How does a nanobody grip a surface where small hydrophobic side chains lie among charged ones and exposed backbone? It has to cover the greasy parts without burying polar groups that lack a partner. The target posing this problem is a bacterial Rieske domain-containing protein.

Target sequence: MSQRIKMCQVNELPAGRVVEKRIMARRVAVFNDRGTFYAIESDCKHMKASLAAGEVAEGVVTCRWHQWKYDLRTGECLGRPGMRLRTYPVEIVDDTIILVV

Starting nanobody: QVQLVESGGGLVQAGGSLRLSCAASGYTSSIDEIGWFRQAPGKEREGVAAMIRSDGSTLYADSVKGRFTISRDKGKNTVYLQMDSLKPEDTATYYCAALVRDPNGIKGFQWGQGTQVTVSS

Predicted complex (target, then binder):
Amino acid sequence: MSQRIKMCQVNELPAGRVVEKRIMARRVAVFNDRGTFYAIESDCKHMKASLAAGEVAEGVVTCRWHQWKYDLRTGECLGRPGMRLRTYPVEIVDDTIILVV
Amino acid sequence: QVQLVESGGGLVQAGGSLRLSCAASGYTSSIDEIGWFRQAPGKEREGVAAMIRSDGSTLYADSVKGRFTISRDKGKNTVYLQMDSLKPEDTATYYCAALVRDPNGIKGFQWGQGTQVTVSS
């Protein structure tokens, strides 16, 4: 059974801003990459640091501390095959960003 | 709004030390993480050291571990970066930066103006 969780309004999440919430046992962040919203688990596999502190450019979020890069669409760690973060569908309903879990 | 003001940069010989300061003001209770980034000419900006507000834990880039120490002033909103055993490779503009959270969980960085550190051989 899918659950739908309100994350924030679209106007609260311009480029350079991120929303992060704990969803069950994981932290999940929603990023804005050039007007498209992506949801990905935000606990970096390398360290306890959150990808919410990461830099987003051209479909990739980069962990600022060890420069590990993750594809926002697939969750794959670039250059490290088999290492993947979970991604989540995002829906926009009445200017509200909804996470589908 | 949070304001960040850095100080303490300068010219130093290799093997020397510098201490950078970052004074935070404004709505400082909203800071989740505060620390230092650096950028050398022609290179990407990189994280150097950070302090996590919730538990006081620290993070360091591998290139500075054992040489740099982040600390804070108890009861004040000032963080420091003690830089020992400086190398020419540490030459960069150093920025104080804070990850600031609003009540809805929205986060963004606030940046200082930067301070230059030059390490001569």

Every structure and outcome here comes from prediction, and none has been measured. Numbering is sequential along each chain, with no antibody scheme. Each variant mutates the incumbent, the best nanobody so far, which is initially the starting design.

## Valine at 99

What does L99V do in CDR3? Predicted affinity is essentially unchanged, so the incumbent stays. The shorter valine still rests on target A53. Binder E33 gains hydrogen bonds to target S50 and W65 while contacts with target E12 disappear, perhaps an even trade.

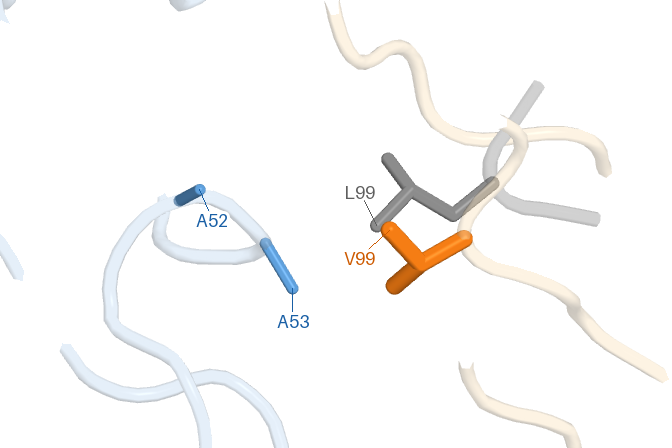
L99V near target A52 and A53, with the old side chain gray, the new one orange and target residues blue. Dashes in these pictures mark polar contacts in a single prediction; the text counts only contacts that most of the models share.

## Histidine at 106

How does I106H fare in CDR3? Predicted affinity falls sharply. Isoleucine nestles among target C8, E12, L13, R17 and V19, whereas histidine yields no reliable bound model. A polar ring probably suits this hydrophobic pocket poorly.

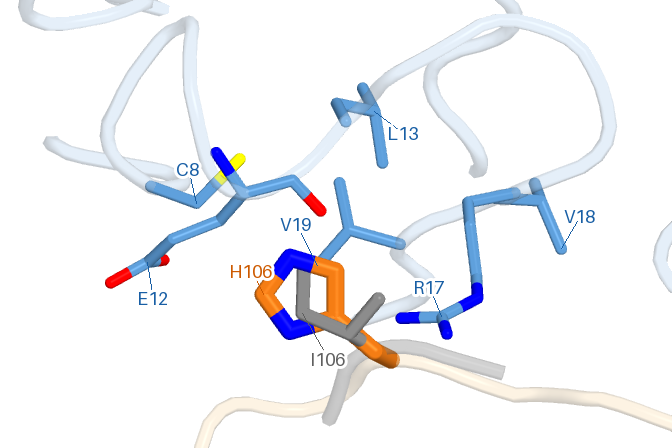
I106H with target C8, E12, L13, R17 and V19.

## Glutamate at 109

What follows from F109E in CDR3? The variant is expected to be a weaker binder. Phenylalanine covers target A53, and with glutamate the binding geometry is uncertain. A charge may be costly beside that methyl group, even with target R64 nearby.

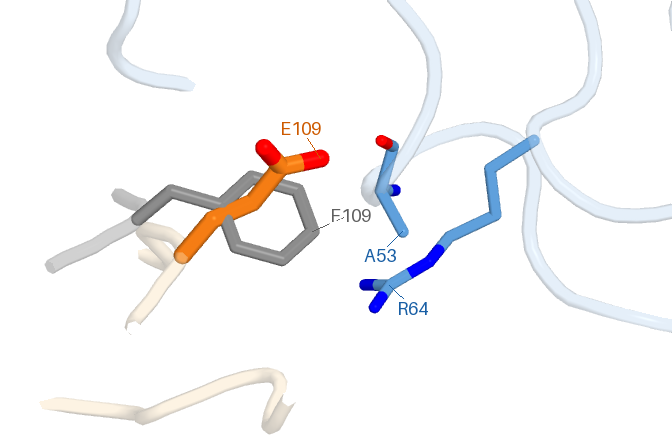
F109E near target A53 and R64.

## Positions 50 and 107

What about A50I+K107Y? The pair is disfavored by the calculation. In CDR2, A50 lies against target W65, while in CDR3, K107 bonds to the backbone of target V18 and forms a salt bridge with E20. No dependable complex emerges. Crowding or the lost charge could be responsible, but the two cannot be separated.

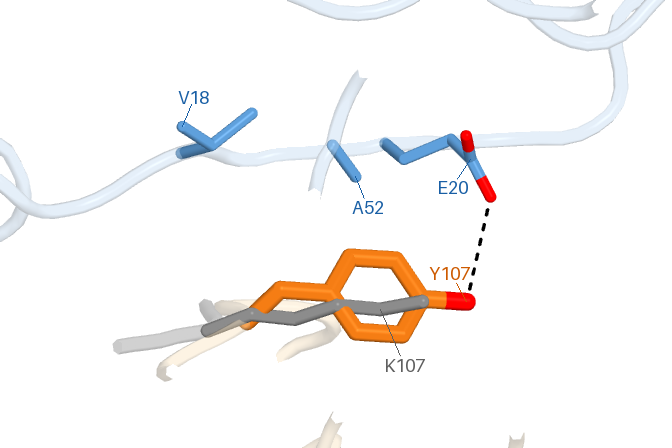
K107Y near target V18, E20 and A52.

## Threonine at 109

Does F109T change anything? Predicted affinity holds about level, and the mutation is not kept. Threonine exchanges the contact with target A53 for a hydrogen bond to R64, so an aromatic ring seems dispensable here.

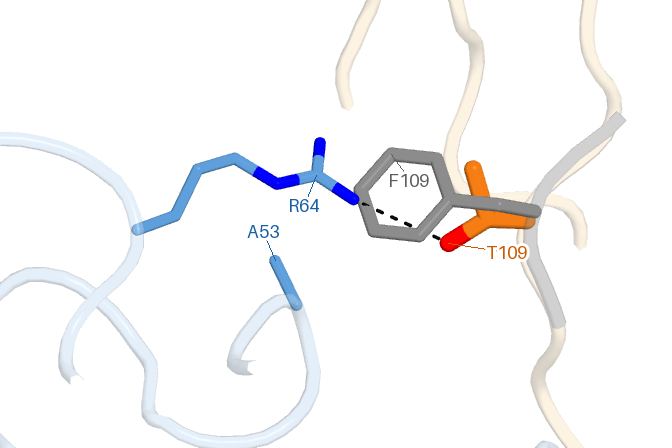
F109T near target A53 and R64.

## Positions 106 and 109

How is I106K+F109D judged? It is computed to be strongly unfavorable. Charges replace the hydrophobic groups at the pocket and at target A53, and no trustworthy pose remains. Burying either charge could be costly.

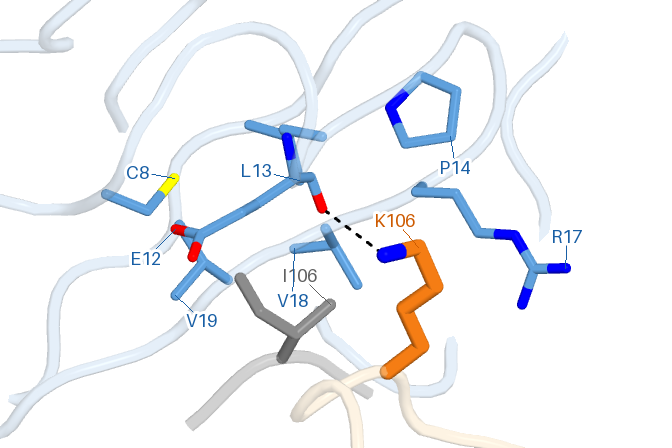
I106K with target C8, L13, R17, V19 and their neighbors.

## Another pairing at 106 and 109

And I106Q+F109W? Predicted affinity decreases steeply. The pocket is offered an amide and target A53 a larger ring, and the nanobody cannot be placed with confidence. This variant alone cannot apportion the loss.

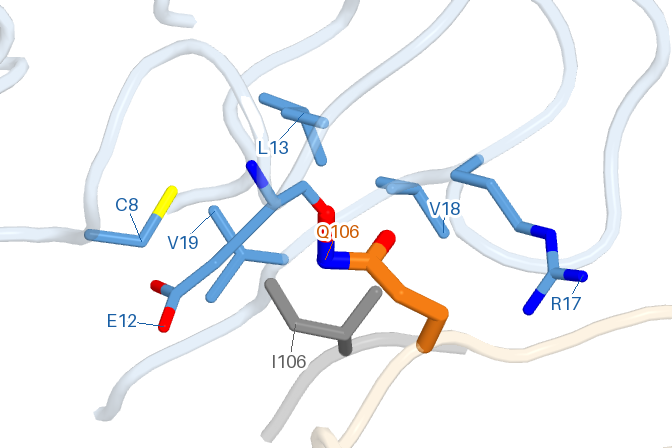
I106Q with target C8, E12, L13, R17 and V19.

## Tryptophan at 106

What happens with I106W? A much weaker binder is expected, with no settled pose. Tryptophan is largely hydrophobic, but is probably too bulky for the space isoleucine fills between target L13 and V19.

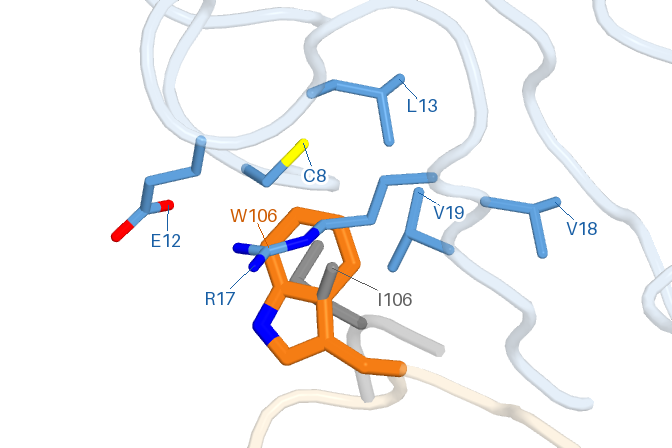
I106W among target C8, L13, R17 and V19.

## Glutamine at 106

What does I106Q do alone? Predicted affinity again falls a long way, and the pose is unresolved. The amide presumably gives up water without finding partners in the pocket. This mutation is enough to account for the loss seen with I106Q+F109W.

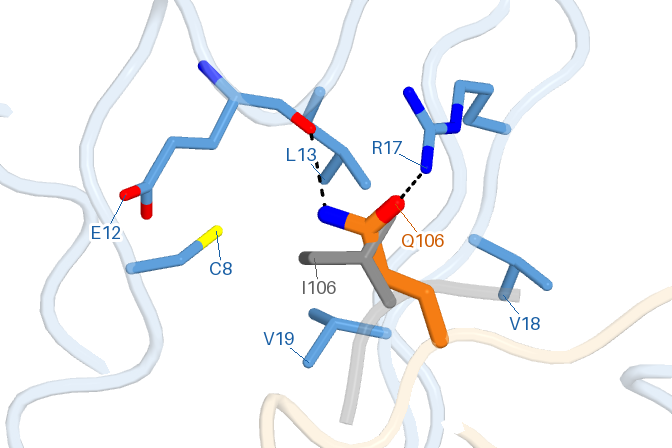
I106Q among target C8, L13, R17 and V19.

## Leucine at 106

How does the isomeric swap I106L compare? It is computed to be unfavorable, though less so than the other replacements here. Leucine preserves size and hydrophobicity, yet gives no convincing pose. The pocket contacts apparently depend on shape too, perhaps on isoleucine's branch near the backbone.

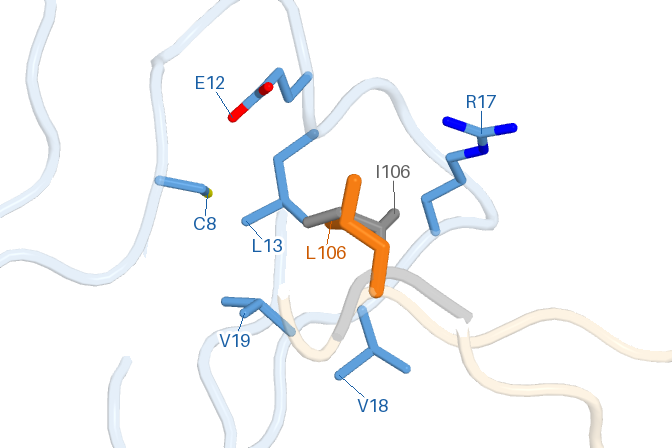
I106L with target C8, E12, L13, R17 and V19.

## Phenylalanine at 105

What comes of G105F in CDR3? The calculation is about indifferent, and the incumbent stands. Glycine makes a backbone hydrogen bond with target E20. With phenylalanine the pose shifts and the ring occupies the pocket, displacing binder I106 from target C8 and E12, while binder R101 pairs with E20. One hydrophobic anchor seems to substitute for another.

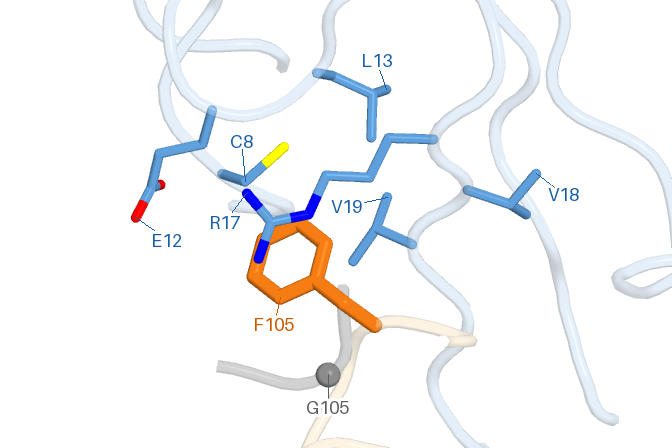
G105F with target C8, E12, L13, R17 and V19.

## Positions 53 and 109

What is the effect of R53S+F109W? Predicted affinity hardly moves, so neither mutation is retained. Binder position 53, in CDR2, has no lasting contact before or after. Tryptophan keeps the contact with target A53, bonds to its backbone and reaches R64, without a net gain for the pair.

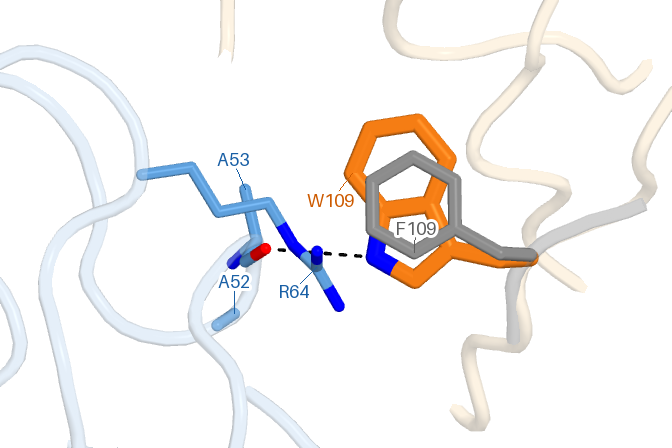
F109W near target A52, A53 and R64.

## Aspartate at 59

How does L59D fare in CDR2? Predicted affinity rises greatly, and this variant becomes the incumbent. Leucine lies against target M47 and W65. Aspartate keeps M47, adds K48 and hydrogen bonds to the backbone of K48 and A49, suggesting that this loop offers donors leucine cannot use.

Binder E33 also bonds to target W65 and the S50 backbone. Those bonds appear with L99V and G105F too, without net benefit, so the aspartate itself probably matters.

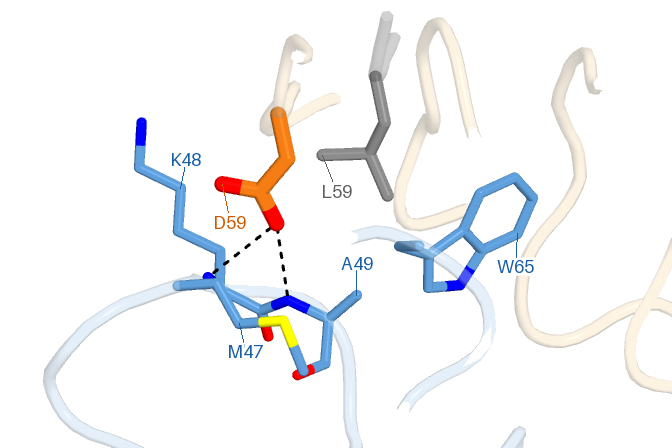
L59D with target M47, K48, A49 and W65.

## Phenylalanine at 99

What does L99F do to the new incumbent? It is heavily disfavored by the calculation. Leucine fits against target A52 and A53, while phenylalanine leaves no credible pose. Since valine is tolerated in the starting design, the ring probably needs too much room.

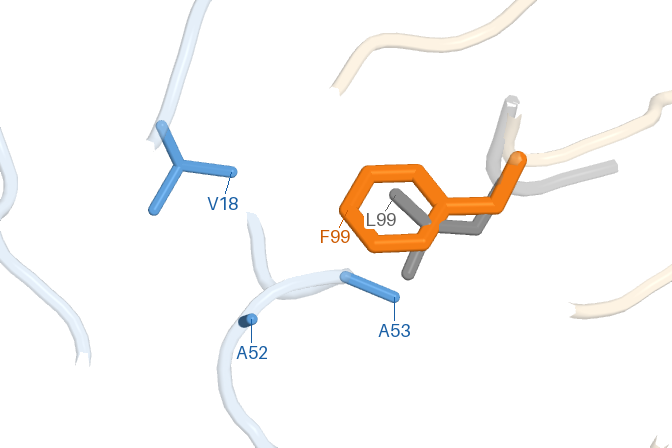
L99F near target V18, A52 and A53.

## Tyrosine at 108

What does G108Y bring to CDR3? The variant is expected to be a stronger binder and takes over as incumbent, carrying L59D. Glycine only grazes target G16 and R17, whereas tyrosine lies against R17. Aromatic rings pair well with arginine, which plausibly explains the gain.

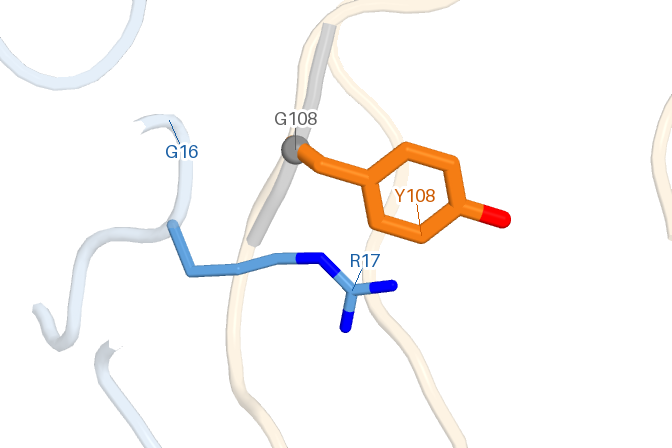
G108Y beside target G16 and R17.

## Positions 29 and 58

How does S29F+T58E compare? Predicted affinity increases, and both mutations join the incumbent. Position 29, in CDR1, makes no persistent contact either way, and position 58, in CDR2, loses a faint one with target K48. Binder D59 leaves K48 and bonds to target H66, while binder K107 nears the like-charged target R27. These contacts do not clearly explain the gain, and neither mutation can be credited alone.

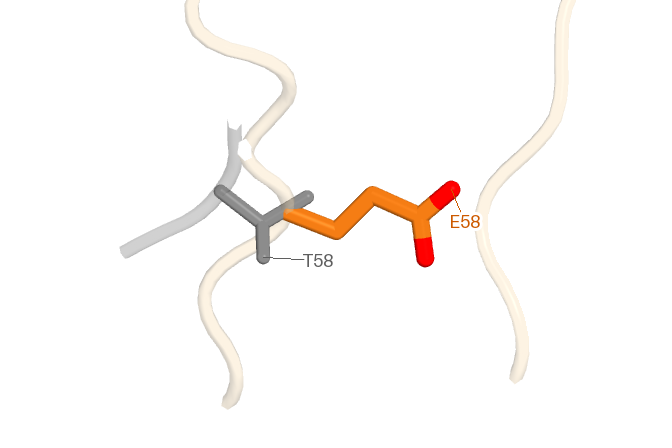
T58E, with no target residue close enough to draw.

## What the target wants

The best design carries S29F+T58E+L59D+G108Y. It has a confidently modelled interface and is expected to be a far stronger binder than the start.

Final nanobody: QVQLVESGGGLVQAGGSLRLSCAASGYTFSIDEIGWFRQAPGKEREGVAAMIRSDGSEDYADSVKGRFTISRDKGKNTVYLQMDSLKPEDTATYYCAALVRDPNGIKYFQWGQGTQVTVSS

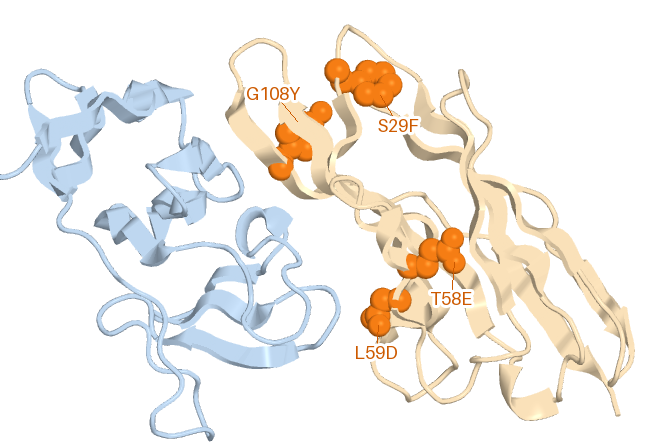
The final complex, with the target pale blue, the binder pale orange and the mutated side chains as orange spheres.

The predictions favor isoleucine at binder position 106, in the pocket around target L13 and V19, and tyrosine at 108, against target R17. They favor aspartate at 59, hydrogen bonding to the target loops, and a modest aliphatic side chain at 99, over target A52 and A53. In the final model, binder E33, F37 and A50 surround target W65, K107 pairs with target E20, and F109 covers target A53, R64 and W65, though earlier variants suggest 109 accepts other neutral residues.

The calculations argue against every tested replacement of I106, especially polar or bulky ones, and against phenylalanine at 99, glutamate at 109 and the combination A50I+K107Y.